Client: The target is an N-acetyltransferase from Flavobacteriales, or possibly one domain of it: MGNLIINDNTFLRQFEVEIEKDLAKIEYALQDRKIFLTKLIIPSSNSNPDFEETFIREVFEIIKEKNIRIMPTSPQIRKFIKKHKEFKNLLPIGVRL

The starting nanobody, numbered sequentially along its chain, is: QVQLVESGGGLVQAGGSLRLSCGASGTILVPYRMGWYRQASGKQRELVASINNNGRTNYADSVKGRFTISRDNAKNTVYLQMNSLKPEDTAVYYCKAIRLEGRIYTNYWGQGTQVTVSS

Predicted structure:
Amino acid sequence: MGNLIINDNTFLRQFEVEIEKDLAKIEYALQDRKIFLTKLIIPSSNSNPDFEETFIREVFEIIKEKNIRIMPTSPQIRKFIKKHKEFKNLLPIGVRL
Amino acid sequence: QVQLVESGGGLVQAGGSLRLSCGASGTILVPYRMGWYRQASGKQRELVASINNNGRTNYADSVKGRFTISRDNAKNTVYLQMNSLKPEDTAVYYCKAIRLEGRIYTNYWGQGTQVTVSS
Repeated sequence: MGNLIINDNTFLRQFEVEIEKDLAKIEYALQDRKIFLTKLIIPSSNSNPDFEETFIREVFEIIKEKNIRIMPTSPQIRKFIKKHKEFKNLLPIGVRL
Repeated sequence: QVQLVESGGGLVQAGGSLRLSCGASGTILVPYRMGWYRQASGKQRELVASINNNGRTNYADSVKGRFTISRDNAKNTVYLQMNSLKPEDTAVYYCKAIRLEGRIYTNYWGQGTQVTVSS
């Protein structure tokens, strides 16, 4: 598992990873001690089939330390949580996928 | 740059104990978060325990009460005391550090140390 460098772009409200000449992004909105993860963008230049899952996982690890809850409105991120049940405790109480 | 070096792995009988150590070198900066992950053969890597620079800890349910994470900030070292070991604890154990500089998060992984628990 390689190292990942993630920029939290608070102006554009997105987590970013540079891939070749493009950016992979997880767009977010903050409200009421929750972070809404709204859109995942993986550029076509990405050649690593494990990148999407790694990126989502590392963003969840970052958020976990911020003591806020995750609202996964992006389809890919909802799918990730269904697959990786250890992250379900980051959802607000009563929220189901 | 940060280099992570694990030690303390090995073979132990069920019910025994091991203490893992992970030293961070290269820079003197205290990492934002340090922790231990493990990967059993054929499985995904999972969190075992983590500790923040403010001392807050988090444990996987499967190890609560048996494992204890601690940190020596002066040495940039994290320890995992593993008691009451079970065969299902067998895995490669990896140290992880997260460094935050400005708005840039950088993850570092160690090379791993094998822990084998025999029945």

Consultant: The structures and effects on binding here all come from prediction, so treat them as reasonable guesses rather than measurements.

Client: The first mutant combines L29V in CDR1 with R103Q in CDR3. The starting design has no reliable pose, so neither old residue has known contacts. Does this make it a weaker binder?

Consultant: No, it is predicted to be much stronger, and becomes the current lead. Binder Q103 pairs backbone to backbone with target D8 and hydrogen-bonds to target T10, while V29 has no consistent contact. CDR3 seems to settle along a target strand, but I can't divide the credit between the mutations.

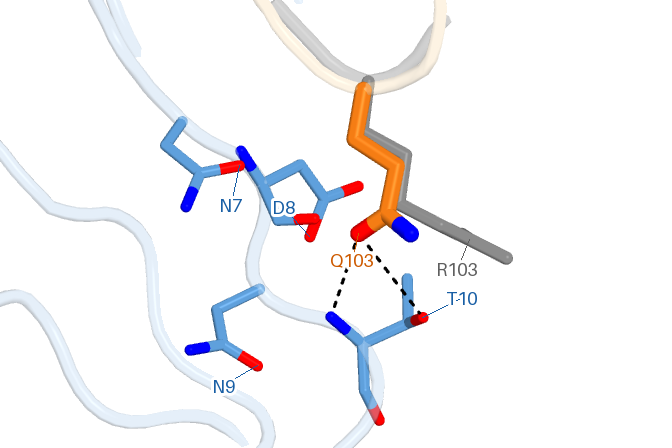
R103Q beside target N7, D8, N9 and T10, with the old side chain gray, the new one orange and target residues blue. In every panel, a dashed line is a polar contact in that particular model; the description keeps to bonds found in a majority of the models.

Client: In CDR3, K96 forms a salt bridge with target E58, and I104 rests against target N7. What's the verdict on K96G with I104L?

Consultant: Unfavourable, with much weaker predicted binding and no dependable pose. Glycine removes the charge pair and loosens the backbone, so I suspect it more than the conservative leucine swap.

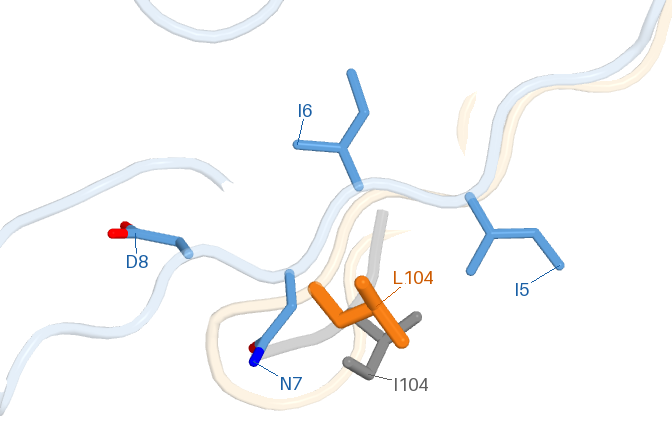
I104L laid onto the earlier design's pose, near target I5, I6, N7 and D8.

Client: In CDR1, Y32 hydrogen-bonds to the backbone of target I62 and leans on E65. R33 forms salt bridges with target E61 and E65, though it lies near the positive K64. Should I prioritize Y32R with R33N?

Consultant: No, predicted binding falls sharply and the pose becomes uncertain. The pair gives up an aromatic ring against the target helix and puts a short side chain where a long one reached both glutamates. Either could be responsible.

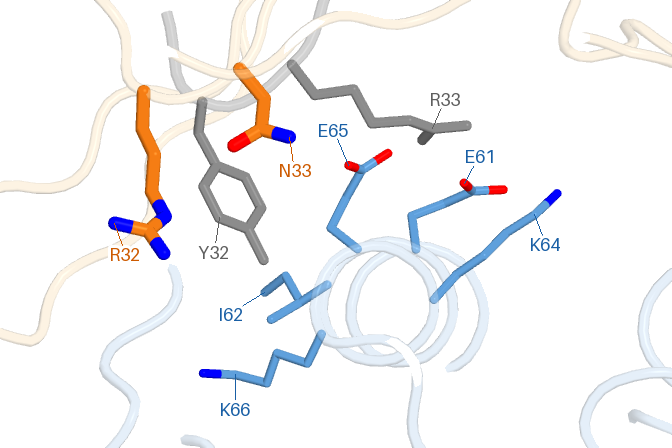
Y32R and R33N near target E61, I62, K64, E65 and K66.

Client: CDR3's T106 only grazes target L4 and I5. Say whether T106S raises binding.

Consultant: It doesn't; it lowers it greatly in the prediction. Serine grazes the same residues, but hydrogen bonds vanish elsewhere: binder Y32 to target I62, Y105 to K66, and N107 to E58. Threonine favours an extended backbone, which may steady this loop, though the local contacts don't explain so large a drop.

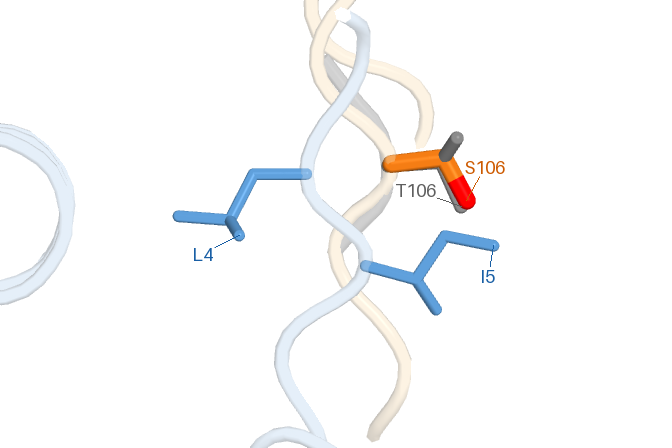
T106S beside target L4 and I5.

Client: R56 in CDR2 has a salt bridge with target E65. Could R56K boost affinity?

Consultant: No, it is expected to reduce it. Lysine keeps the charge but finds no stable contact, perhaps because it lacks arginine's reach and broad tip. Binder R33 gains a hydrogen bond to target E61's backbone, while Y32 loses its bond to target I62.

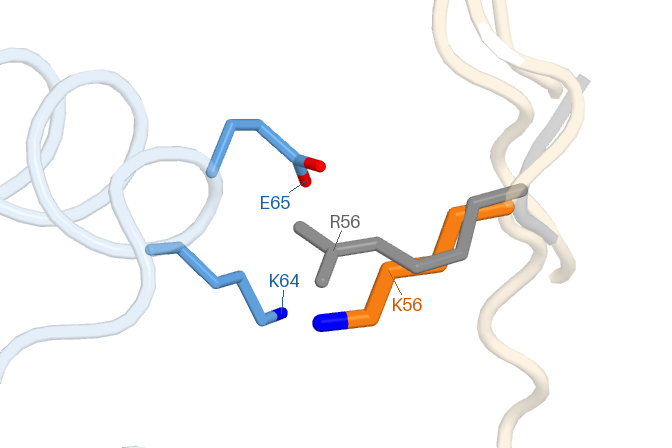
R56K near target K64 and E65.

Client: N107 in CDR3 pairs with the backbone of target L4 and hydrogen-bonds to E58. Does N107I weaken the binder?

Consultant: No, the model makes it stronger, and this is now the current lead. Isoleucine keeps the backbone pairing and nestles against target L4, I6 and E58. A branched, nonpolar side chain probably suits this greasy spot on the strand. Binder Q103 and Y108 gain contact with target T10 and N3 respectively, although Y32 and Y37 lose hydrogen bonds to the helix.

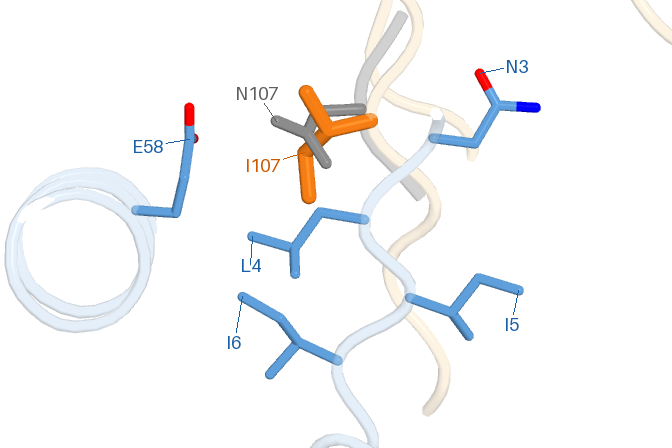
N107I among target N3, L4, I5, I6 and E58.

Client: With I107 in place, T106 still just brushes target L4 and I5. What's the verdict on T106S here?

Consultant: Neutral: predicted binding is about unchanged, so the current lead stays. Serine makes the same light contacts, and binder Q103 loses its bond to target T10's backbone. The neighbouring isoleucine may now hold the strand well enough to tolerate serine.

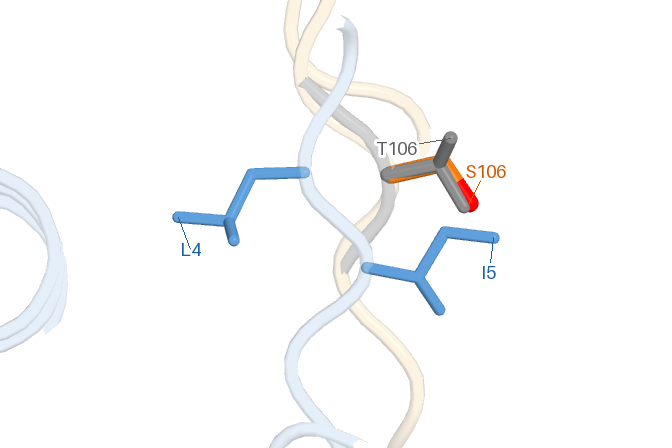
T106S next to target L4 and I5.

Client: R56 still has its salt bridge with target E65. Should I prioritize R56K on this background?

Consultant: There's no particular reason to; computed binding is about the same. Lysine gives up the bridge and only skims target N67, and binder Q103 again loses its bond to target T10's backbone. That bridge seems to matter less with I107 present.

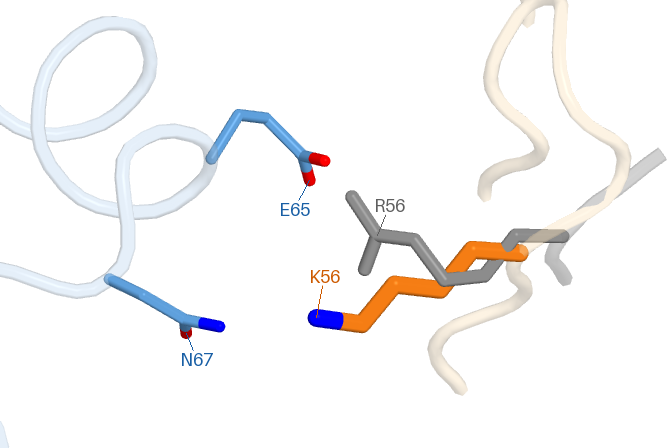
R56K near target E65 and N67.

Client: Q103 pairs with target D8's backbone, lies against D8 and T10, and hydrogen-bonds to T10. Say whether the reversion Q103R raises binding.

Consultant: It doesn't; predicted binding is flat. Arginine loses the bonds to target T10 but keeps the backbone pairing and the packing, which may be what counts here. That also cautions against crediting glutamine alone for the first mutant's gain.

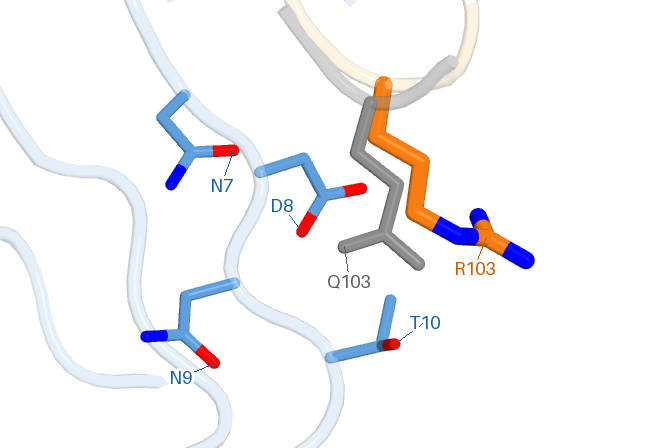
Q103R beside target N7, D8, N9 and T10.

Client: CDR2's N52 hydrogen-bonds to target E65. CDR3's Y105 pairs with target I6's backbone and presses against I62. Could N52K with Y105Q boost affinity?

Consultant: No, the model expects a large loss. Yet binder K52 forms a salt bridge with target E65, and Q105 keeps the same partners, so the contacts don't explain it. Glutamine may cover the nonpolar I62 less well than a ring does, or lysine may crowd its site.

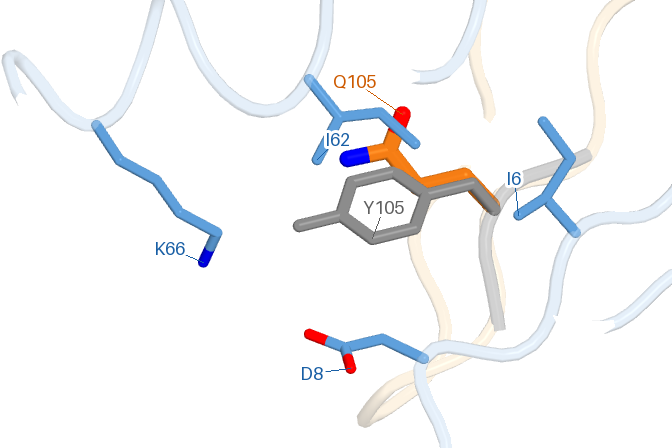
Y105Q near target I6, D8, I62 and K66.

Client: Q103 contacts target D8 and T10, and I104 sits against target N7. Does Q103N with I104L make a weaker binder?

Consultant: No, predicted binding holds about level. The shorter N103 keeps target D8 but lets go of T10. L104 touches target I5 as well as N7, and binder T106 settles against I5. Leucine being tolerated here points toward K96G in the earlier pair, though the background differs.

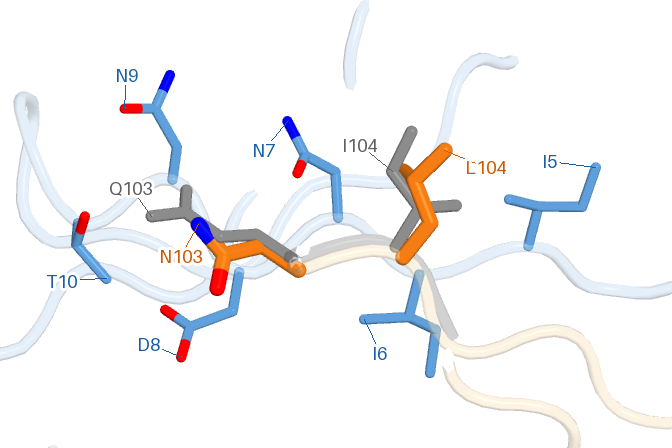
Q103N and I104L along target I5 through T10.

Client: P31 in CDR1 has no lasting contact with the target. What's the verdict on P31L?

Consultant: Favourable: predicted binding improves, and this becomes the current lead. Leucine has no lasting contact either, so the interface offers no direct explanation. Removing proline's backbone constraint might help the loop present its Y32 and R33.

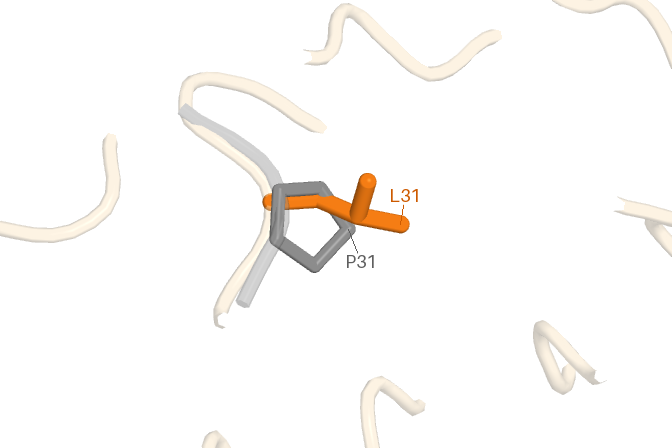
P31L, with no target residue close enough to be drawn.

Client: In CDR3, I104 rests on target N7 and Y108 on target N3. Should I prioritize I104V with Y108P?

Consultant: No, expected binding drops steeply, and no reliable pose remains. Proline removes the ring and a backbone hydrogen-bond donor, and could distort the strand just beyond binder I107. It's the likelier cause, though the smaller valine may contribute.

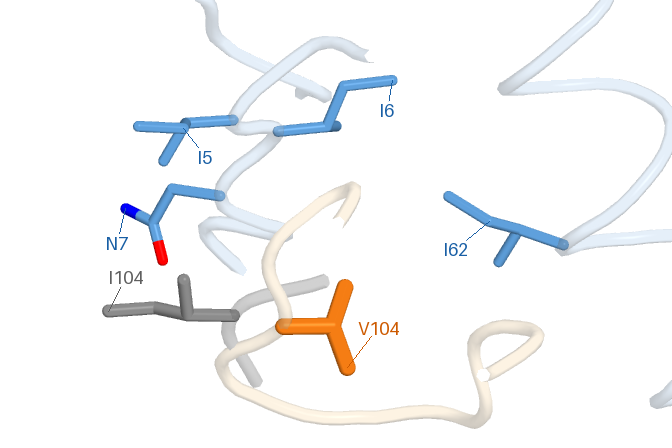
I104V near target I5, I6, N7 and I62.

Client: From the same lead, with I104 against target N7 and Y105 contacting target I6 and I62, say whether I104F with Y105L raises binding.

Consultant: It doesn't; predicted binding is far lower, and the model can't place the binder with confidence. Phenylalanine may be too bulky, or leucine a poor substitute for the ring. Both mutants that replace Y105 fare badly, but each carries another mutation.

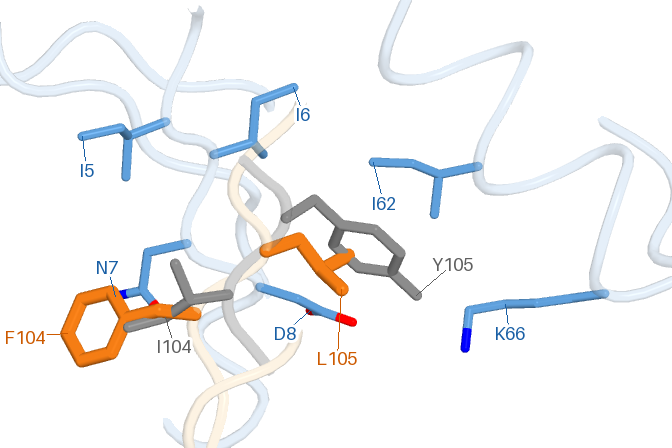
I104F and Y105L near target I5, I6, N7, D8, I62 and K66.

Client: In the current lead, Q103 pairs with target D8 and hydrogen-bonds to T10, while T106 lies against target I5. Could Q103K with T106M boost affinity?

Consultant: No, it is predicted to stay level. Lysine loses the bond to target T10 but retains the backbone pairing and packing. Methionine still meets target I5, and binder W109 gains a backbone hydrogen bond to target N3. Both positions appear accommodating on this background.

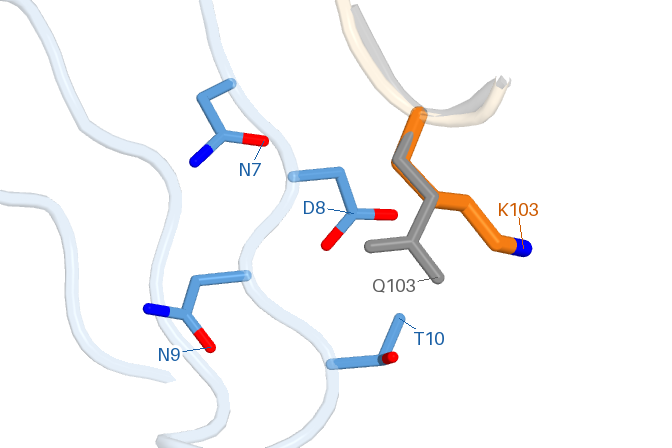
Q103K beside target N7, D8, N9 and T10.

Client: Y32 now only brushes target E65, while R33 bridges to E61 and E65. Does Y32W with R33H weaken the binder?

Consultant: No, modelled binding is about the same, and the current lead stands. Tryptophan covers target I62 and E65, histidine hydrogen-bonds to E65, and binder Y105 gains a bond to target K66. These contacts may offset the lost salt bridges, suggesting that position 33 need not be charged.

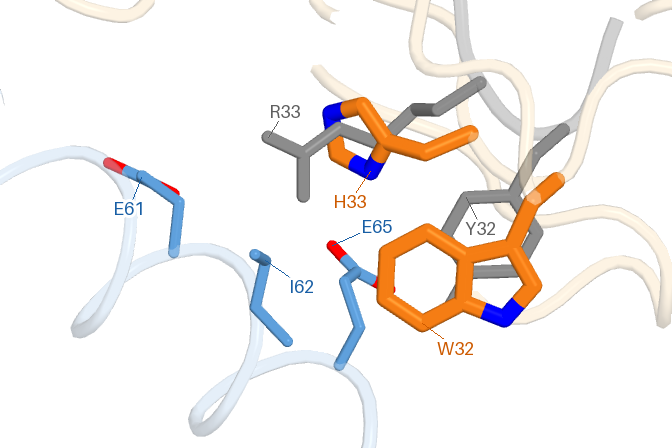
Y32W and R33H near target E61, I62 and E65.

Client: R33 has those salt bridges to target E61 and E65, and CDR2's N58 is in faint contact with target K64. What's the verdict on R33Q with N58A?

Consultant: Favourable: computed binding improves, making this the current lead. Glutamine hydrogen-bonds to both glutamates, while alanine still only grazes target K64. Binder Y32 bonds to and lies against target I62, and Y37 regains its bond to E61, although I107 loses touch with target I6. A neutral side chain that reaches both acids may fit better near the positive K64, but N58A could share the credit.

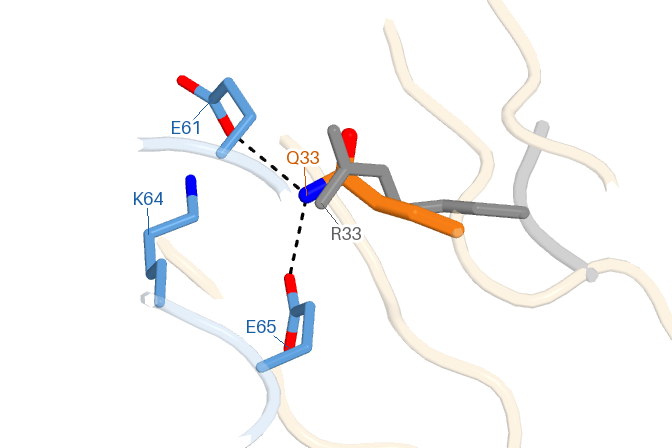
R33Q near target E61, K64 and E65.

Client: Which design is best overall?

Consultant: That one, carrying L29V, P31L, R33Q, N58A, R103Q and N107I. It has a confidently modelled interface and is predicted to bind far better than the start: QVQLVESGGGLVQAGGSLRLSCGASGTIVVLYQMGWYRQASGKQRELVASINNNGRTAYADSVKGRFTISRDNAKNTVYLQMNSLKPEDTAVYYCKAIRLEGQIYTIYWGQGTQVTVSS

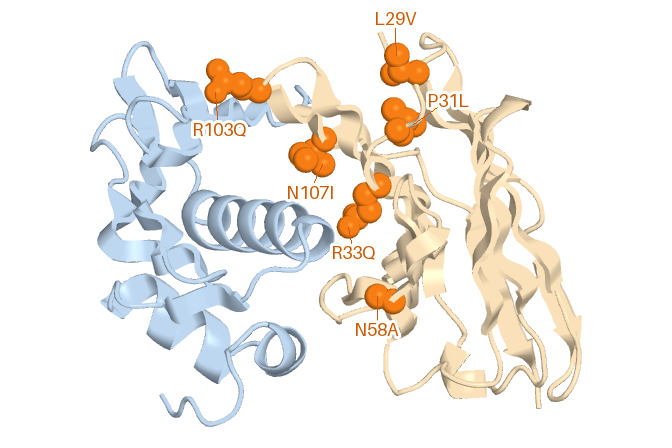
The final complex, with the target pale blue, the binder pale orange and side chains that differ from the start shown as orange spheres.

Client: What does this target want from a binder?

Consultant: The predictions favour a CDR3 that runs along the target's strand, with binder positions 103, 105 and 107 pairing with the backbones of target D8, I6 and L4. Position 107 prefers nonpolar isoleucine to asparagine. Keep tyrosine at 105 against target I62 and at 108 against N3, and isoleucine or leucine at 104. Position 103 accepts several polar side chains, and 106 seems permissive with I107 present.

On the target's helix, they favour binder K96 opposite E58, an aromatic residue at 32 over I62 and E65, and hydrogen-bond donors such as Q33, Y37 and N52 facing E61 and E65. Binder S50 and R56 add bonds to target K64. Away from the contacts, leucine beats proline at binder position 31.

Be wary of proline in the CDR3 strand, removing K96, replacing the rings at 32 or 105 with non-aromatic residues, and adding positive charge simply because the helix has glutamates. Those warnings come from paired mutations, so the individual blame remains uncertain.